# Antibody side chains against a bacterial PilT-like protein

The site on this target, a putative bacterial PilT-like protein, poses a mixed chemical problem. Its helices and loops place hydrophobic side chains beside charged groups and exposed backbone. A binder has to cover the nonpolar surface while compensating any polar group it strips of water.

Target: MLAFLFKERGYEKILDLLEKAAQTDQVLFIAAPNWAEVRYMVERKVGAGRWSEVQHKLLGLPLEVVPADQPLAELAGEIKAIRKMSLADCFAAALARQKKADLYTGDPEFKSVEKDIKVLWL

Starting antibody Fv: VH: EVQLVQSGAEVKKPGSSVKVSCKASGYTLINRGLSWVRQAPGQGLEWMGEIFPLYDIYYYAQKFQGRVTITADESTSTAYMELSSLRSEDTAVYYCARIILFGGESFLYWGQGTLVTVSS VL: NFMLTQPHSVSESPGKTVTISCTRSSGSIGSSSVQWYQQRPGSAPTTVIYRNKKRPSGVPDRFSGSIDSSSNSASLTISGLKTEDEADYYCQSFDYSAKTAVFGGGTKLTVL

This is the structural model for those sequences.
């Protein structure tokens, strides 16, 4: 997600993956803590006034922001206790398990959960 | 297979309203953005507006602000465009088009078009 | 707010190659993707290029798209021209600051 927003390395790969995922008739999920990361990184890079333009761009994706409720938080905490991952990444992994969904990432931290979750590497 | 099937041609008097339907199949209507584009006889394509039903968000071109309403009905998989206070220059073919990836950026699938004729 | 400018018409012989330009008036051509639509007489538009250079399924590989930052333009190139390629062609991009889709004026391709 972030690499596409800033046209960083892997931008075209991320677009190809998002287009492939959008070809399914399903909603994409992002955990609320990960959504917070999207916002603060956009605001750090391009300023608070540009967030609405980024939000408009993302409207084409069927993206559901999933609340960090107690079941999801407990699952993320379980992963954090065992794995060397940031708490935000643990929420992403926990959401993938809870929704039985594939996880899209280029972050090598997710190798530690690859046996539990199907990871689609960027 | 994605298909967008629009309602049939209409003849309207000036000052009236028209509501064109666009029935979606091959995908879940509310999960994707949809745009409306028109083309007057012998003219180019003109964007009217778009809807993102998942977010309940709508954008309209400034030219049509106040006269156009775009809606979607999940239960029937049908989107609608209503244009009010019709004038003779609103005579055009009206198309619905599905937004593929990013808001308003790319239209991959087009309806067959609906001719609306405004005459006295 | 920007405009997209296309030549009004182009013509070329069957088997030859034609290029249709699409020049953006302000801001970078690279700030949003460029799409190309084909419209044959009496028909709805169909998408021949999206994301600057990608072809939807069913579009022949003789259709190609490109971006040129130095001229601030996009181009649609059709090689091996066939008589069925005779149509109007529109470029399109999106203005995120104005939140509006922008179409070029269209180019009538004649295959003689």
């Amino acid at each position: 997600m972030l690499a596409f927003l800033f046209k960083e390395r892997g931008y075209e790969k991320i677009l190809d993956l998002l287009e492939k995922a959008a070809q399914t008739d399903q909603v994409l999920f992002i955990a609320a803590p990960n959504w917070a990361e999207v916002r603060y990184m956009v605001e750090r890079k391009v300023g608070a006034g540009r967030w609405s333009e980024v939000q408009h761009k993302l409207l084409g994706l069927p993206l559901e922001v999933v609340p960090a409720d107690q079941p999801l938080a407990e699952l993320a905490g379980e992963i954090k206790a065992i794995r060397k991952m940031s708490l935000a990444d643990c929420f992403a992994a926990a959401l993938a398990r809870q929704k039985k969904a594939d996880l899209y990432t280029g972050d090598p931290e997710f190798k530690s959960v690859e046996k539990d979750i199907k990871v689609l590497w960027l | 297979e994605v298909q967008l099937v629009q309602s049939g041609a209409e003849v309207k008097k000036p000052g009236s309203s028209v509501k064109v339907s666009c029935k979606a199949s091959g995908y879940t209507l509310i999960n994707r953005g949809l745009s409306w584009v028109r083309q007057a006889p012998g003219q180019g394509l003109e964007w009217m507006g778009e809807i993102f039903p998942l977010y309940d968000i709508y954008y309209y071109a400034q030219k049509f602000q106040g006269r156009v309403t775009i809606t979607a009905d999940e239960s029937t998989s049908t989107a609608y465009m209503e244009l009010s206070s019709l004038r003779s220059e609103d005579t055009a073919v009206y198309y619905c088009a599905r937004i593929i990836l990013f808001g308003g950026e790319s239209f991959l699938y087009w309806g067959q078009g609906t001719l609306v004729t405004v005459s006295s | 707010n920007f405009m997209l400018t296309q030549p009004h018409s182009v013509s070329e012989s069957p088997g030859k190659t034609v290029t249709i330009s699409c020049t953006r008036s302000s801001g970078s051509i690279g700030s949003s993707s460029v799409q190309w639509y084909q419209q044959r007489p009496g028909s709805a538009p169909t998408t021949v290029i999206y994301r600057n250079k990608k072809r939807p399924s069913g579009v022949p590989d003789r259709f190609s798209g490109s971006i040129d930052s130095s001229s601030n333009s996009a181009s649609l190139t059709i090689s091996g021209l066939k008589t069925e390629d005779e149509a109007d062609y529109y470029c399109q991009s999106f203005d995120y600051s104005a939140k509006t889709a922008v179409f070029g004026g269209g180019t009538k391709l004649t295959v003689l």

Every structure and binding effect here is a computational prediction, with no experimental measurement behind it. Numbering runs sequentially along each chain. Binder residues and mutations carry VH or VL, and unlabelled residues belong to the target. Each round mutates the parent, the best design so far, which changes only where stated.

## Round 1: VH Y27M+R32L+E50H+Y59T

On this prediction, these mutations would make binding much weaker. In the parent, VH R32 hydrogen-bonds to the backbone of A22 and T24, VH E50 and VH Y59 engage H56, and VH Y27 grazes D25. The variant cannot be placed reliably. Leucine's inability to replace arginine's hydrogen bonds is one possible cause.

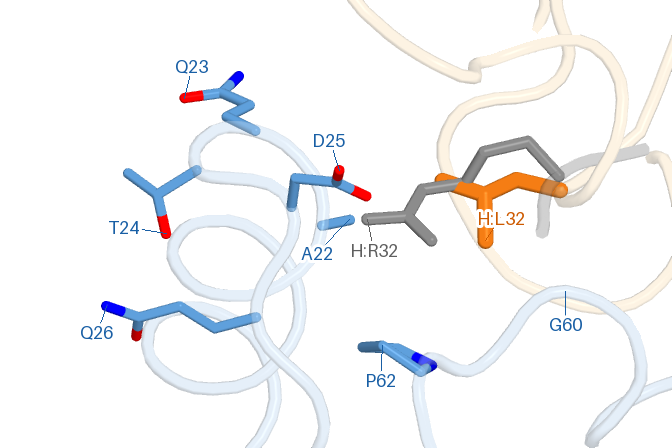
VH R32L near A22, T24 and P62, with the old side chain gray, the new one orange and target residues blue. The close-ups each come from a single predicted structure, whose polar contacts are dashed; only those that persist from model to model count as bonds in the text.

## Round 2: VH L54F + VL S97Y

The predicted effect of VH L54F + VL S97Y on binding is a large improvement over the parent. VH L54 touches only P62, whereas phenylalanine also reaches V27 and L63, although VH R32 loses its contact with P62. VL position 97 makes no lasting contact either way. The broader ring plausibly buries more nonpolar surface, but neither mutation is tested alone. This variant becomes the parent.

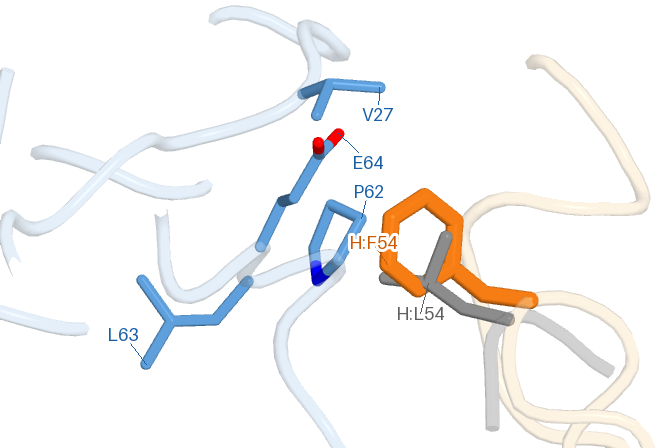
VH L54F beside V27, P62 and L63.

## Round 3: VH Y55F + VL R51Q

This variant's modelled affinity seems far lower than the parent's. VH Y55 hydrogen-bonds to the backbone of L61 and L63, while VL R51 forms salt bridges with E12, D16 and E19. Phenylalanine lacks the hydroxyl and glutamine the charge. Either loss could matter, and no trustworthy structure emerges.

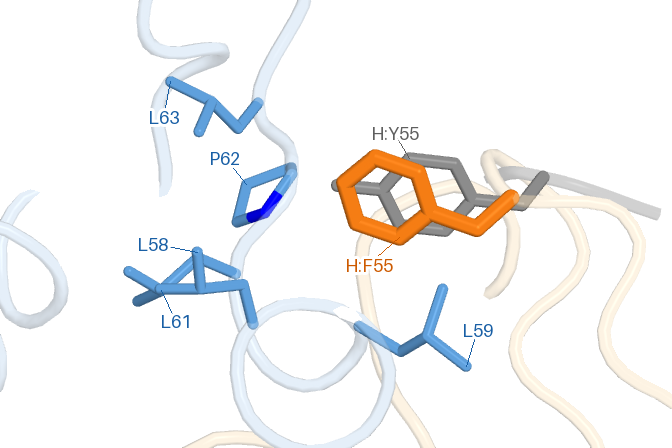
VH Y55F, overlaid on the parent's pose, near L59, L61 and L63.

## Round 4: VH F54M + VL R51M+F94L+Y96R

Versus the parent, this variant is predicted to be much the weaker binder. Its placement is uncertain, but it gives up the rings against P62 and H56 along with the charge facing the acidic helix. An arginine replacing VL Y96, which lies against E53, H56 and K57, might also be repelled by that lysine.

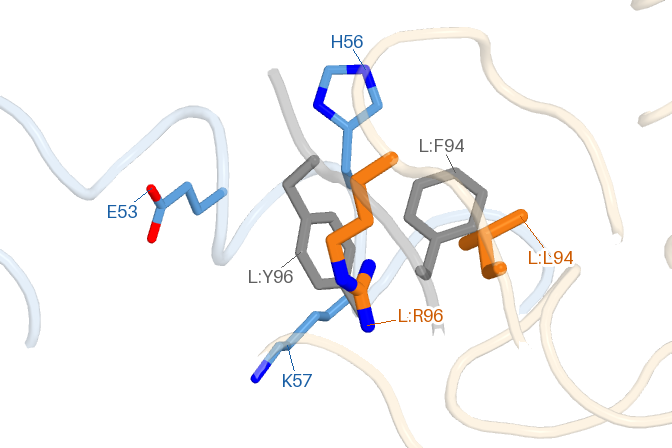
VL F94L+Y96R beside E53, H56 and K57.

## Round 5: VH Y55K+I57T+L101G+F102R

From what the model says, this set likely diminishes binding greatly. In the parent, VH Y55 and VH I57 cover L59, while VH L101 and VH F102 together cover L15, L18 and L61. No dependable complex is obtained. Charged or smaller residues presumably make poor partners for these leucines.

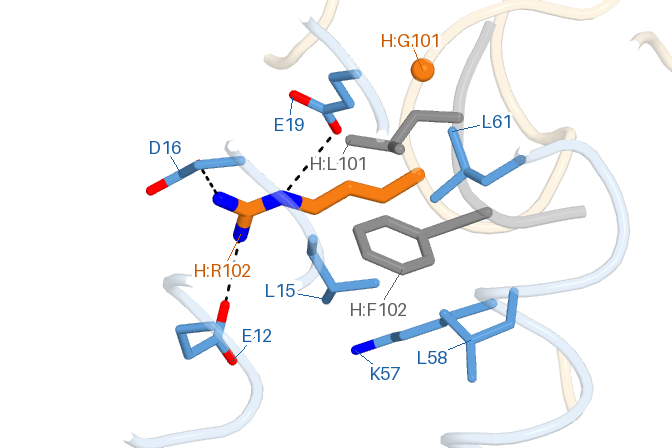
VH L101G+F102R near L15, E19, K57 and L61.

## Round 6: VH N31F+Y55F

The VH N31F+Y55F variant is computed to be a far weaker binder than the parent. Both original residues hydrogen-bond to target backbone, VH N31 at D25 and VH Y55 at L61 and L63. Phenylalanine side chains cannot do this, which may explain the result, though the variant's geometry is unresolved.

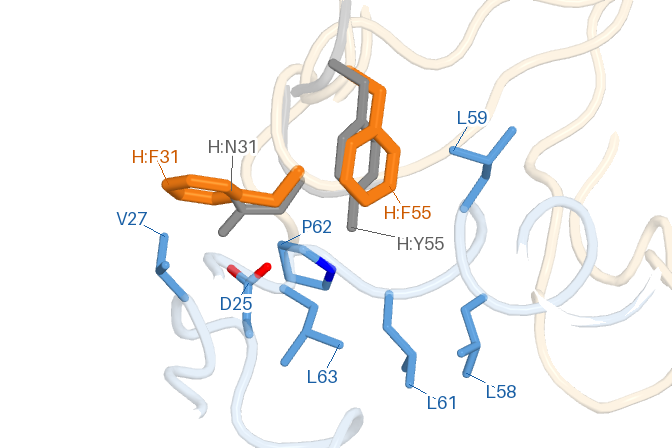
VH N31F+Y55F, overlaid on the parent's pose, near D25, L61, P62 and L63.

## Round 7: VH F102Y + VL Y50F

On this prediction, VH F102Y + VL Y50F would weaken binding sharply. One mutation adds a hydroxyl to a ring lying against L15 and L18, and the other removes a hydroxyl that bonds to E19. Both could be polarity mismatches, but there is no reliable pose to check.

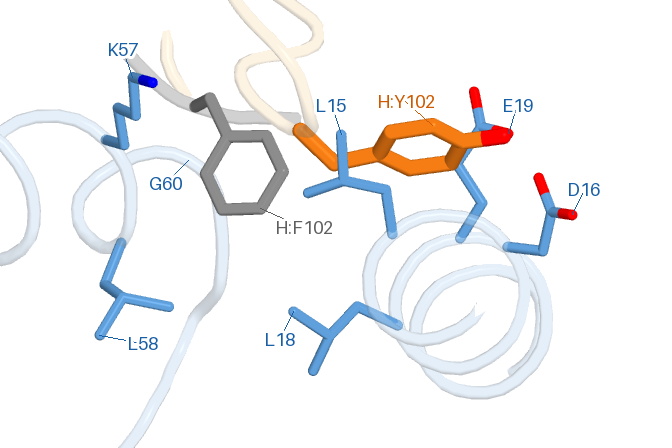
VH F102Y, overlaid on the parent's pose, near L15, L18 and K57.

## Round 8: VH L29F+N31H+F54L + VL A98V

Judged against the parent, the computed effect on binding is roughly neutral. VH F54L gives up V27 and L63, while VH H31 still hydrogen-bonds to D25 and touches P62. The other mutated positions make no steady contact. VH G103 and VL K99 gain contacts with H56, perhaps offsetting the lost ring, which appears dispensable in this combination. The parent stays.

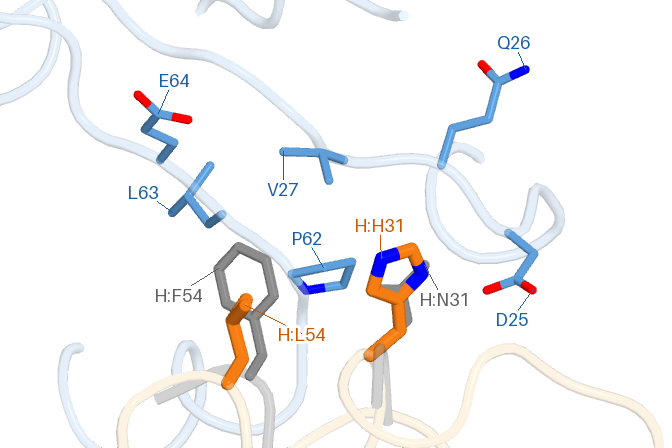
VH N31H+F54L beside D25, V27, P62 and L63.

## Round 9: VH T28I+S106G + VL K53S+Y97S

Seemingly, this variant's predicted affinity is higher than the parent's. VH I28 keeps the backbone hydrogen bond to D25 and replaces threonine's side-chain bond with packing. The other mutated positions do not steadily touch the target.

Elsewhere, VH R32 gains a salt bridge to D25, while some contacts with E12, L18 and E19 lapse. A better fit around D25 may outweigh those losses, though no single mutation can be credited. This variant becomes the parent.

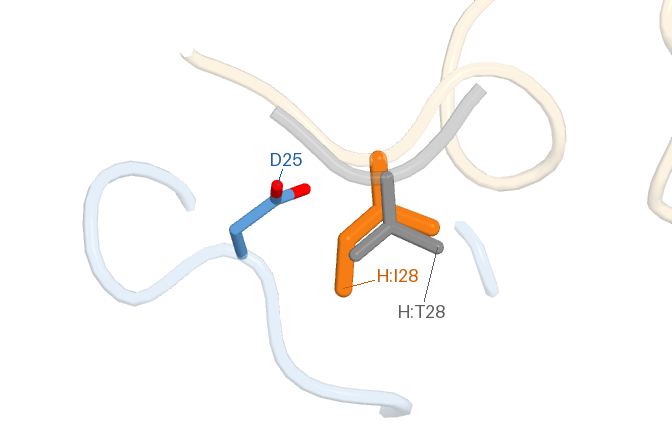
VH T28I beside D25.

## Round 10: VH F52Q+G104H

Versus the parent, VH F52Q+G104H is expected to bind far more weakly. VH F52 lies over L59 and G60, and VH G104 just brushes H56. Glutamine may cover that surface poorly, or histidine may crowd the loop. The variant's position is too uncertain to decide.

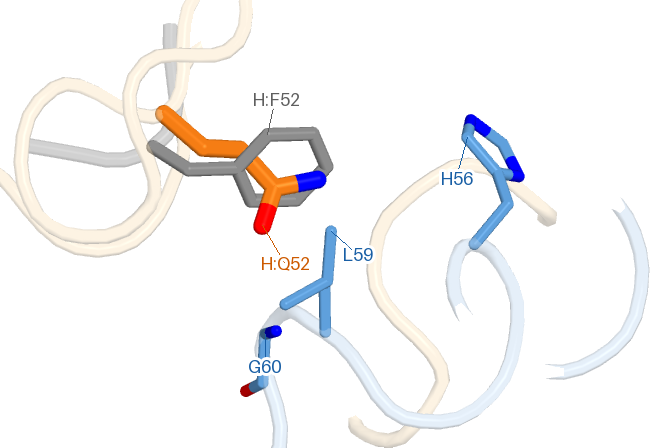
VH F52Q near H56, L59 and G60.

## Round 11: VH Y27H+I28N

According to the model, VH Y27H+I28N likely reduces binding severely. VH position 27 only skims D25 before and after, but VH N28 loses both isoleucine's packing and its backbone bond there. VH L101 also leaves A22, while VH E50 gains a hydrogen bond to H56. A looser hold on D25 may contribute.

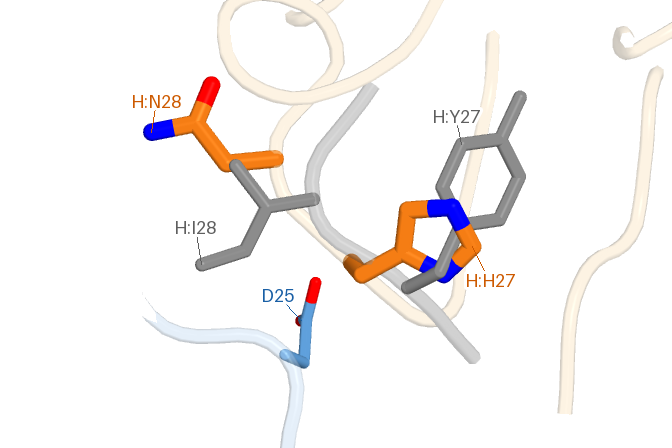
VH Y27H+I28N beside D25.

## Round 12: VH E50T+F52S+F102L+G104S

This variant is modelled as a much weaker binder than the parent, and it has no convincing pose. VH E50 and VH G104 hardly reach H56, so suspicion falls on the lost rings: VH F52 over L59 and G60, and VH F102 among L15, L18, K57 and L61.

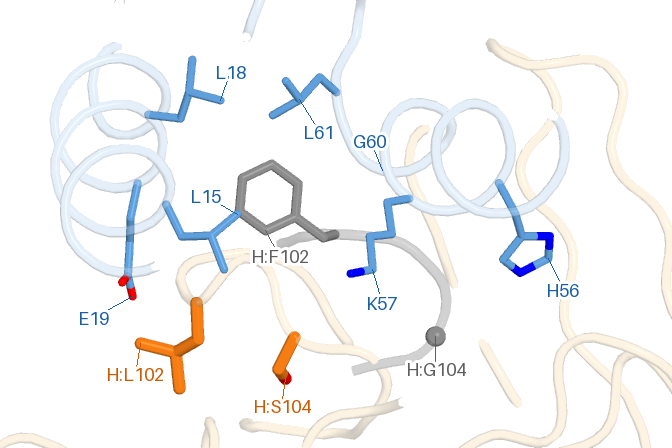
VH F102L+G104S, overlaid on the parent's pose, near L15, L18, H56 and K57.

## Round 13: VH E50I+F54L+G103L + VL K54Y

On this prediction, the combination would make binding far weaker. VH L54 retains only P62, VH I50 makes no steady contact, and D16 loses its salt bridges to VL K54 and VL R51. VH L103 keeps its backbone bond to K57 and adds packing on H56 and K57. Amid other contact changes, the lost charge pairing may outweigh such gains.

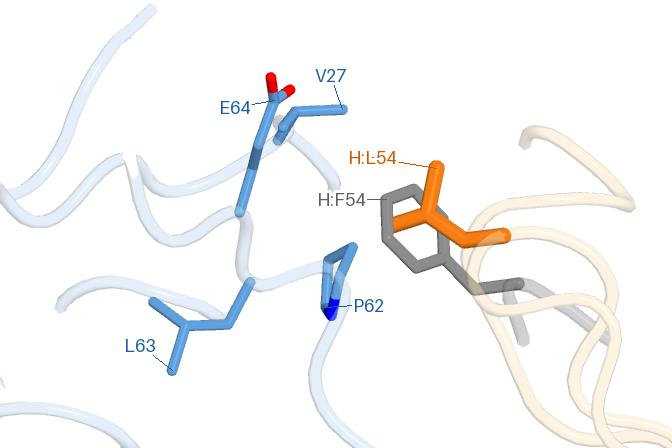
VH F54L beside V27, P62 and L63.

## Round 14: VH N31L+F102L+G106S + VL S31F

The predicted effect, judged against the parent, is a large reduction in binding. The binder shifts: VH L31 meets Y11 instead of D25 and P62, and VH L102 leaves the leucine cluster for D16. VH I28 and VH R32 lose their bonds to D25, while VH S106 and VL F31 find no steady partner. The original fit appears broadly disrupted.

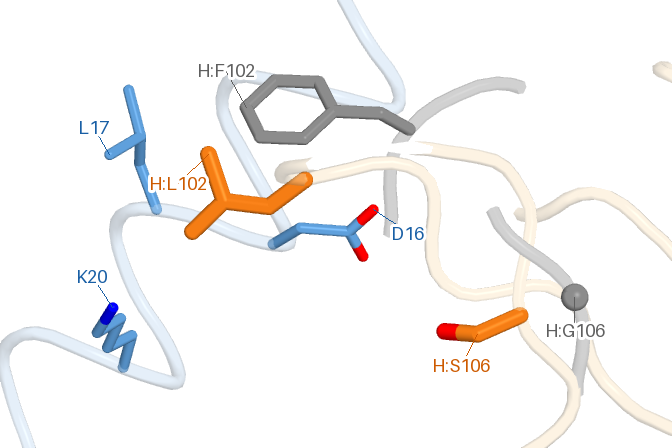
VH F102L+G106S near D16, L17 and K20, with the parent overlaid on the new pose.

## Round 15: VH I28N+G103W

The computed affinity of VH I28N+G103W appears lower than the parent's. Both positions keep their backbone hydrogen bonds, and tryptophan adds packing on H56 and K57. However, asparagine no longer packs against D25, VH Y59 leaves H56, and the salt bridges from VH R32 to D25 and VL R51 to D16 disappear. The added surface apparently fails to repay these losses.

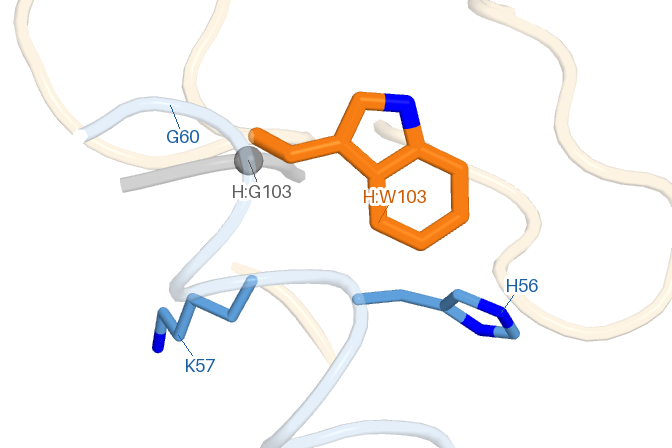
VH G103W beside H56, K57 and G60.

## Round 16: VH N31L+I100G+F102L + VL S28D

This variant is predicted to be a far weaker binder than the parent. It removes the VH N31 amide that bonds to D25 and the VH F102 ring among the leucines. VH I100 and VL S28 have no stable contacts, so any effect there may be indirect. Without a credible pose, the cause remains open.

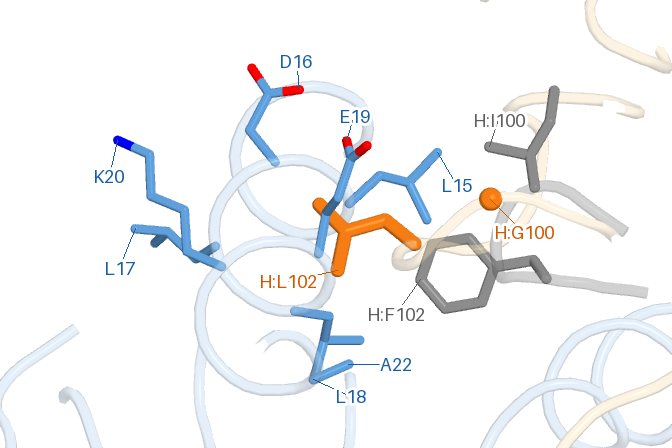
VH I100G+F102L, overlaid on the parent's pose, near L15, L18 and E19.

## What this target wants from a binder

The best design is the round 9 variant, which differs from the start by VH T28I+L54F+S106G + VL K53S. It is predicted to bind far better than the start, with moderate confidence in its interface.

Final design: VH: EVQLVQSGAEVKKPGSSVKVSCKASGYILINRGLSWVRQAPGQGLEWMGEIFPFYDIYYYAQKFQGRVTITADESTSTAYMELSSLRSEDTAVYYCARIILFGGEGFLYWGQGTLVTVSS VL: NFMLTQPHSVSESPGKTVTISCTRSSGSIGSSSVQWYQQRPGSAPTTVIYRNSKRPSGVPDRFSGSIDSSSNSASLTISGLKTEDEADYYCQSFDYSAKTAVFGGGTKLTVL

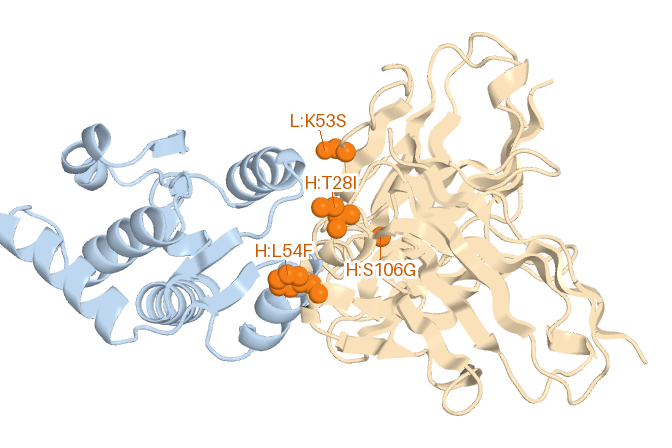
The final complex, with the target pale blue, the binder pale orange and side chains that differ from the start as orange spheres.

The predictions favor a hydrophobic, largely aromatic centre: VH F102 against L15 and L18, VH L101 against A22 and L61, and VH F52 and VH I57 over L59. VH Y59, VL F94 and VL Y96 surround H56. VH F54 extends coverage around P62, although leucine is tolerated there in one combination.

Around that centre, they favor matched polar partners. Positive VL R51 and VL K54 face the acidic helix, and the VH Y55 hydroxyl meets exposed backbone. D25 receives packing from VH I28, a hydrogen bond from VH N31 and a salt bridge from VH R32.

They disfavor combinations that remove those charges or that hydroxyl, replace the central phenylalanines, put asparagine at VH 28, or enlarge the glycines at VH 103 and VH 104. Because every round changes several residues, each single-position preference remains an inference.